User: The target is a CoA-binding protein from the unclassified Bacteroidota/Chlorobiota group.

Target sequence: MNEVEIMRNTKSFAIIGASAKEDSYGFKLVKSLTDVGYKVFPINPKYPDIYGLTTYNSTEDLPELPENIVLAMSAVNNLKVLNSLQKFKSSNIWLPPECWNDELVNKAVEMNLNILKDLCPIGTYLKLNFELKKENN

Starting nanobody, numbered sequentially: EVQLVESGGGLVQAGGSLRLFCAASGFTISGDNLAWLRQAPGKRREWVALINPTLYTVYADSVKDRFTISRDNAKNTVSLQMNSLKPEDTAIYFCARPAPGEEVLWGQGTQVTVSS

Predicted starting complex, target first:
Amino acid sequence: MNEVEIMRNTKSFAIIGASAKEDSYGFKLVKSLTDVGYKVFPINPKYPDIYGLTTYNSTEDLPELPENIVLAMSAVNNLKVLNSLQKFKSSNIWLPPECWNDELVNKAVEMNLNILKDLCPIGTYLKLNFELKKENN
Amino acid sequence: EVQLVESGGGLVQAGGSLRLFCAASGFTISGDNLAWLRQAPGKRREWVALINPTLYTVYADSVKDRFTISRDNAKNTVSLQMNSLKPEDTAIYFCARPAPGEEVLWGQGTQVTVSS
């Protein structure tokens, strides 16, 4: 599966581990994806809003099925919420660098989730943004 | 009016370092994705480092751990620190502001030559 093609055709992201702390990875995900036009659903029970967006306690509270879910916490904390993703088999599950381990990946595969291992949507959007024509010399 | 201007290129020995600078004028870079690309003799232009407004960075495998892209929104500049340079890093280096589906804003380029 080509992750750049996913970014080209997708519209929405839920961010598990979103944060209002402006120097955090969770905030950077929310801000970066919102600013370039994706619909973003931040998930973190600690915050009522992040970057002016309504923030949800869990995936159960989302107003619609997101096309993408980003697990932006530590591997240990991501593992604690993985069972709650049982019904999101049609969503792309992003496991960014430093946010996964073998146990998490193995369980996600056993659950038949569509995982994008070691990929971040911010970086993938940057690659989409720099999609070069082969003949641009 | 709107332009990017690179500087800092030159001749350097293998194993050495250079720092490239890109100054933007006619617009403010603070909300933009920015990049360094390079074009070696006889080769297609390739990206080497990408940065977004939140300082998230991506590097080509060939330069990972040797090159560092950074931005200074207050000075309206983007820079590329290049360490442990190799002869295969010899290229014209371009600063760019990408726009998917539209023409990329390019600088004029700055030559980097790495001798053995």

Reply: Nothing here is measured in a lab: the structures are computed, and each effect is judged from a model's prediction of the interface.

User: The first mutant combines T54→W and A99→Q. Binder T54, in CDR2, lies against target K28 and K31 and hydrogen-bonds to K28 and S32, while A99, in CDR3, has no steady contact. Is the pair predicted to weaken binding?

Reply: Yes, and the model cannot place this mutant reliably. Tryptophan is bulky and lacks threonine's hydroxyl, which may matter beside target S32, but the two substitutions cannot be separated.

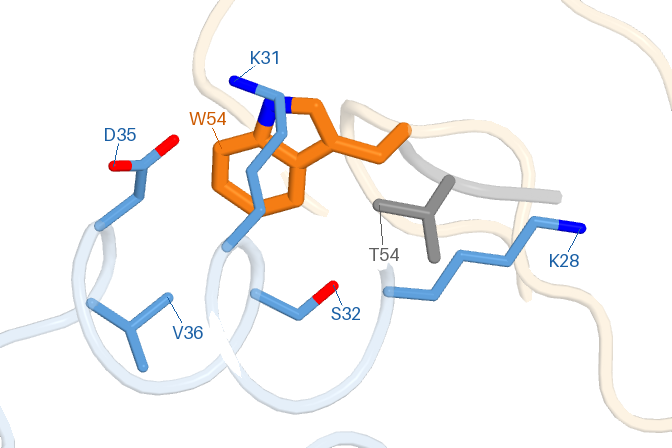
T54→W near target K28, K31 and S32, with the old side chain gray, the new one orange and target residues blue. Dashes in these pictures mark polar contacts in a single prediction; the discussion ignores those that don't recur across predictions.

User: Next come N33→H and T54→N. Binder N33, in CDR1, touches target L126 and hydrogen-bonds to N129, and T54 sits by K28, K31 and S32. Is predicted binding stronger or weaker?

Reply: Weaker, with no dependable pose. Both replacements are polar, but their different shapes may misalign the original hydrogen bonds. Either could be responsible.

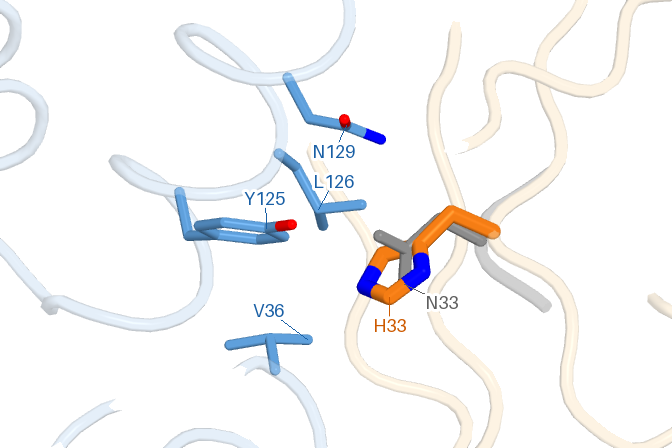
N33→H near target Y125, L126 and N129.

User: Binder I51 only grazes target L126, and P98 rests on N129 and F130. Do I51→F and P98→Q together hurt or help predicted binding?

Reply: They hurt, leaving the binding position uncertain. Phenylalanine might disturb the base of CDR2, or glutamine might be too long for its place.

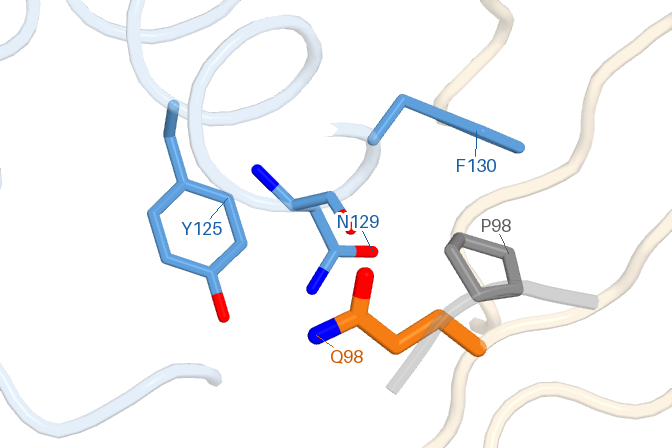
P98→Q overlaid on the parent's pose, near target N129 and F130.

User: Binder A35 meets target F130, and L50 nestles against L126, K127 and F130. Are A35→K and L50→Y expected to weaken binding?

Reply: Yes, and no convincing complex emerges. A charge and a large ring arrive together at a mostly hydrophobic patch, and either could disrupt its close fit.

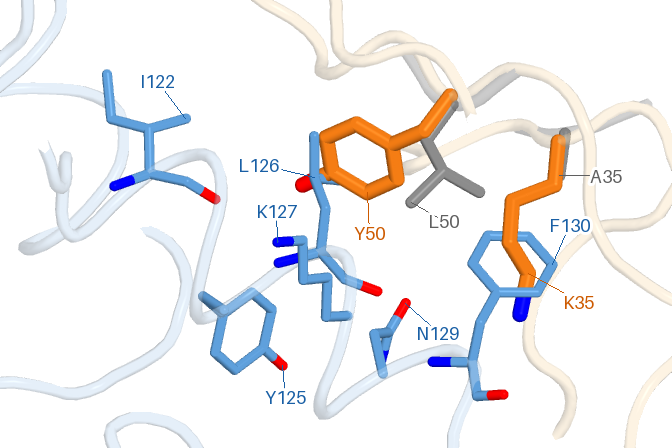
L50→Y and A35→K overlaid on the parent's pose, near target L126, K127 and F130.

User: Binder N52 hydrogen-bonds to target S32 and touches I122 and L126. With N52→H alone, is predicted binding stronger or weaker?

Reply: Weaker, and the model settles on no pose. Asparagine bridges separate helices of the target here, and histidine's ring probably fits that gap less well.

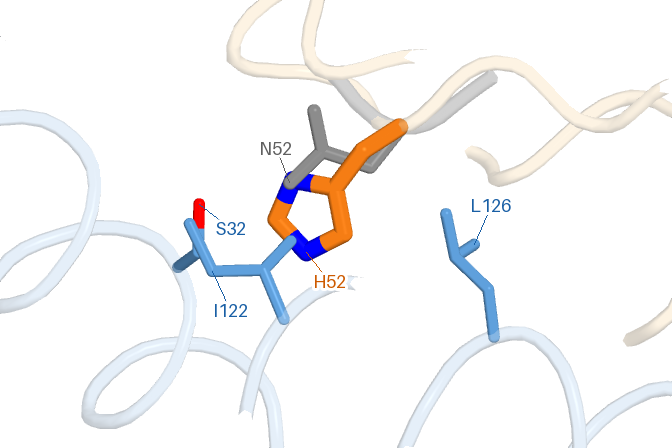
N52→H overlaid on the parent's pose, near target S32, I122 and L126.

User: Binder L50 contacts target L126, K127 and F130, while Y56 covers Y25, C120, I122 and G123. Does combining L50→F with Y56→T hurt or help in the prediction?

Reply: It hurts, and the docking is unreliable, so the starting nanobody remains the parent sequence. Phenylalanine may crowd leucine's site, and threonine may leave much of tyrosine's patch uncovered.

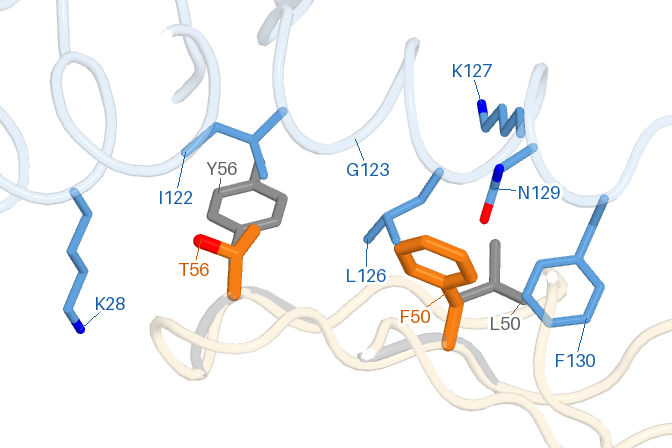
Y56→T and L50→F overlaid on the parent's pose, near target I122, G123, L126 and F130.

User: Consider N33→D with V58→L. Binder N33 touches target L126 and hydrogen-bonds to N129, and V58 touches G123. Does this weaken predicted binding?

Reply: No, it strengthens it greatly, and this mutant becomes the parent sequence. Binder D33 keeps asparagine's contacts, L58 reaches target K127 as well as G123, and N52 loses touch with I122. Aspartate preserves the shape while adding a charge that may suit this lysine-bearing helix, and leucine covers more surface. Neither can be credited alone.

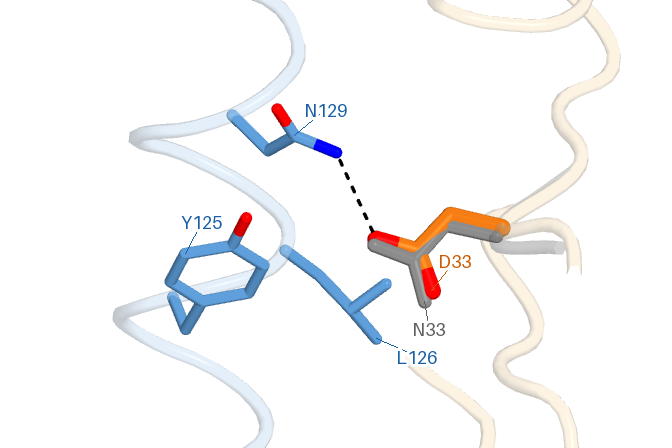
N33→D near target Y125, L126 and N129.

User: In this parent sequence, binder A99 and G101 only brush target K133. With A99→P and G101→N, is predicted binding stronger or weaker?

Reply: Stronger, so both are carried forward. Binder P99 lies against target K133 and hydrogen-bonds to it through the backbone, while N101 has no consistent contact. Proline may steady CDR3, although replacing the flexible glycine could also contribute.

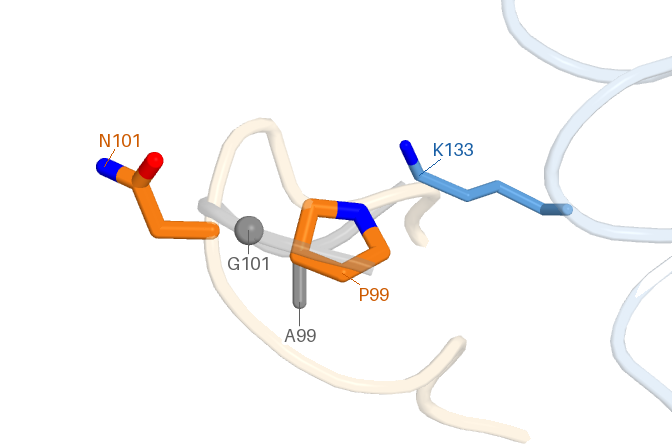
A99→P and G101→N near target K133.

User: Binder P98 now rests on target N129, F130 and K133, and P100 has no stable partner. Do P98→I and P100→L hurt or help modelled binding?

Reply: They hurt. Binder I98 keeps those neighbours and adds a backbone hydrogen bond to target N129, while L100 touches V36 and bonds to K133 through its backbone. Binder L37 and W47 gain contact with target F130, but A35 loses it and Y56 leaves L126. The contacts do not clearly explain the decline, though removing both prolines may loosen the loop.

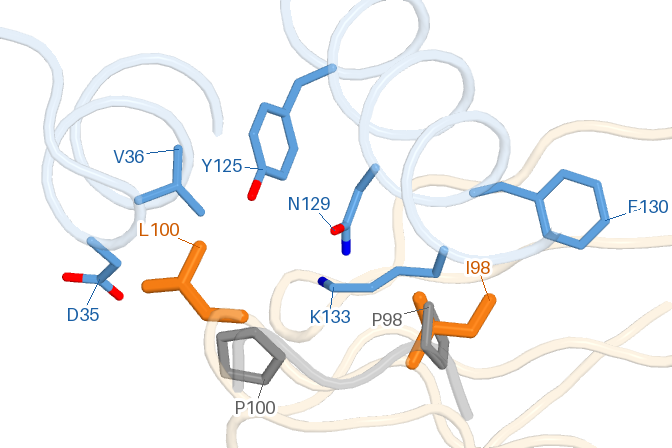
P98→I and P100→L near target V36, N129, F130 and K133.

User: Binder D33 touches target L126 and hydrogen-bonds to N129. Is D33→G predicted to weaken binding?

Reply: Yes, severely, and no trustworthy pose remains. Glycine removes the side chain and adds flexibility, which suggests that this position anchors CDR1 to the target helix.

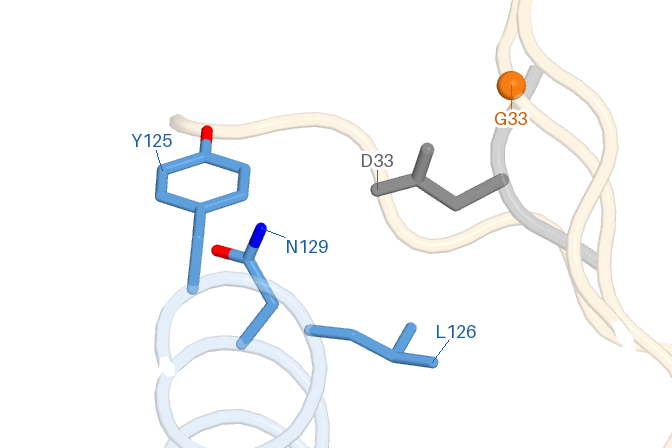
D33→G near target Y125, L126 and N129.

User: Now take P98→N alone, replacing the binder proline that lies on target N129, F130 and K133. Stronger or weaker, by prediction?

Reply: Stronger, and it joins the parent sequence. Binder N98 still touches target N129 and F130, though not K133, and Y56 loses contact with L126. N98 hydrogen-bonds to both the side chain and backbone of N129, and its own backbone takes part too. A short amide probably has the right reach, which isoleucine cannot offer and glutamine may overshoot, though those came with other substitutions.

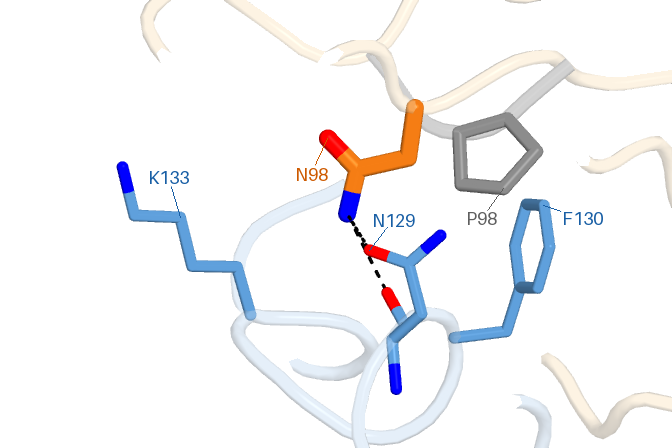
P98→N near target N129, F130 and K133.

User: Binder Y56 currently covers target C120, I122 and G123. Does Y56→L hurt or help predicted binding?

Reply: It hurts. Binder L56 keeps target I122 but trades C120 and G123 for Y25 and K28. Binder N52 regains I122 and P99 bonds to K133 through its backbone, while N98 loses its packing and its own backbone's bond with N129. Tyrosine's broad ring seems to seat the binder better than a smaller side chain does.

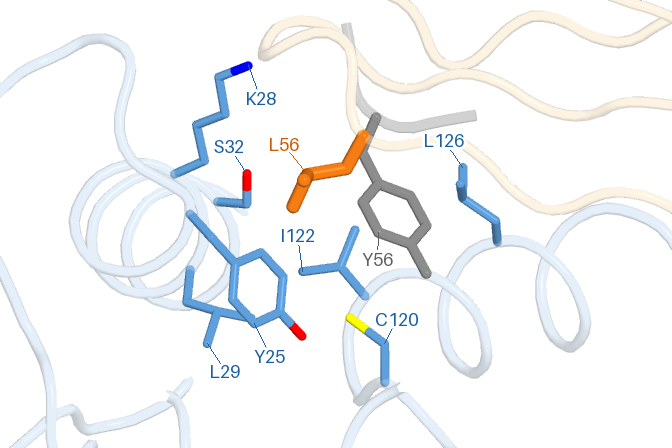
Y56→L near target Y25, K28, C120 and I122.

User: Binder A35 sits against target F130. Does A35→K on its own weaken predicted binding?

Reply: Yes, by a wide margin, and the model finds no reliable placement. There is probably no room for a long, charged side chain against that ring. This could account for the earlier decline with L50→Y, leaving the tyrosine's own effect unknown.

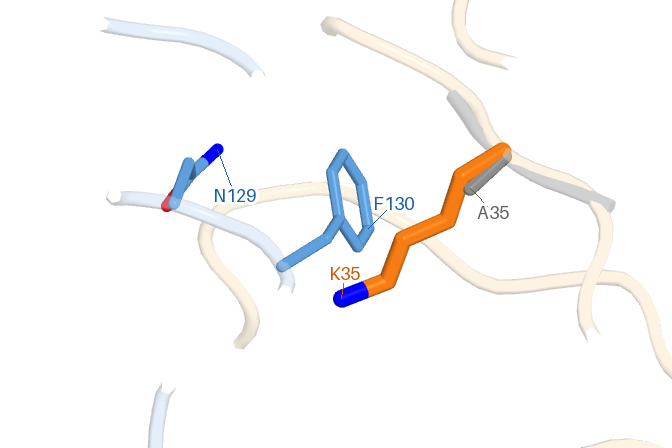
A35→K overlaid on the parent's pose, near target N129 and F130.

User: Binder L34 and R97 each make only glancing contact with target F130. With L34→Y and R97→A, is expected binding stronger or weaker?

Reply: Weaker. Both replacements remain marginal to target F130. Binder Y56 gains L126 and V104 gains F130, but N98 loses its backbone-mediated hydrogen bonds with N129. The effect may be indirect, through the residues that support the loops.

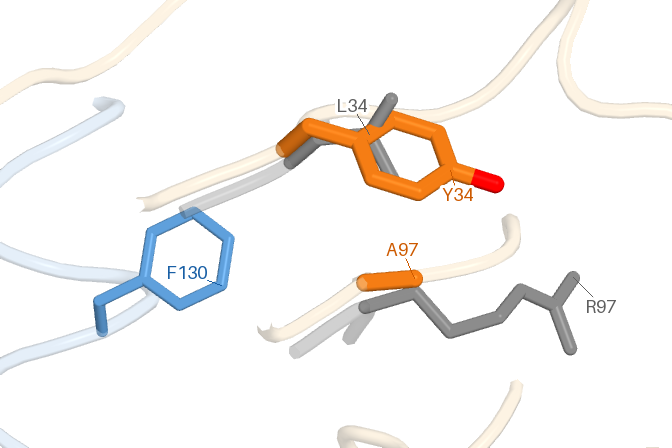
L34→Y and R97→A near target F130.

User: Binder T54 touches target K28 and K31 and hydrogen-bonds to K28 and S32, while R97 just skims F130. Do T54→V and R97→T hurt or help predicted binding?

Reply: They hurt, so the parent sequence stands. Binder V54 keeps the packing but neither hydrogen bond, and T97 still only skims target F130. Binder R45, W47 and Y56 gain contacts with target K134, E131 and L126 respectively, yet N98 again loses its backbone-mediated bonds. Valine's missing hydroxyl may matter, and so may the arginine, since both mutants lacking R97 disturb N98.

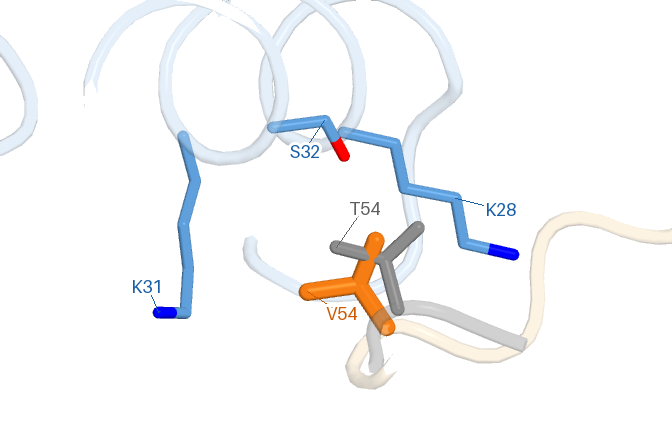
T54→V near target K28, K31 and S32.

User: Which design comes out best, and what does this target want?

Reply: The best carries N33→D, V58→L, P98→N, A99→P and G101→N. It has a confidently modelled interface and is predicted to bind far better than the starting nanobody.

Its sequence is: EVQLVESGGGLVQAGGSLRLFCAASGFTISGDDLAWLRQAPGKRREWVALINPTLYTLYADSVKDRFTISRDNAKNTVSLQMNSLKPEDTAIYFCARNPPNEEVLWGQGTQVTVSS

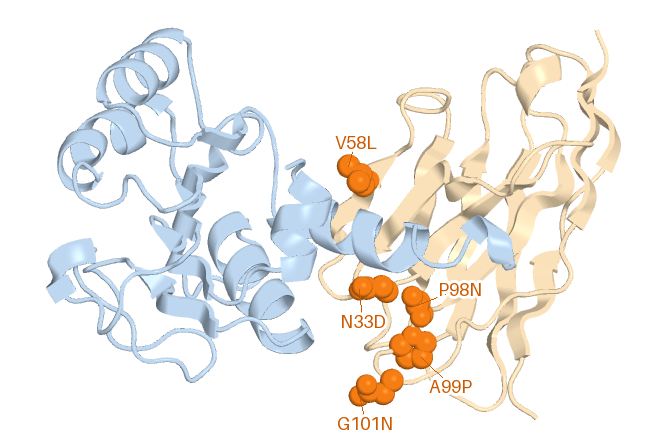
The whole final complex, with the target pale blue, the binder pale orange and side chains that differ from the start as orange spheres.

The predictions favor a close hydrophobic fit along target G123, L126, K127 and F130, supplied by a small residue at binder position 35, leucines at 50 and 58, and W47. The broad ring of binder Y56 suits target C120, I122 and G123.

Around that core, they favor short polar side chains: binder D33 and N98 at target N129, and N52 and T54 at target S32. Binder R44 forms a salt bridge with target E135 and W47 hydrogen-bonds to E131, although no mutant tests either. P99 and N101 are favored as a pair.

The clearest things to avoid in the binder are glycine at 33, lysine at 35, histidine at 52 and leucine at 56. Aromatics at 50 and replacements of T54 or R97 also look unfavorable, but only alongside other substitutions. New contacts alone are a poor guide, particularly when they come at the expense of the hydrogen bonds to target N129.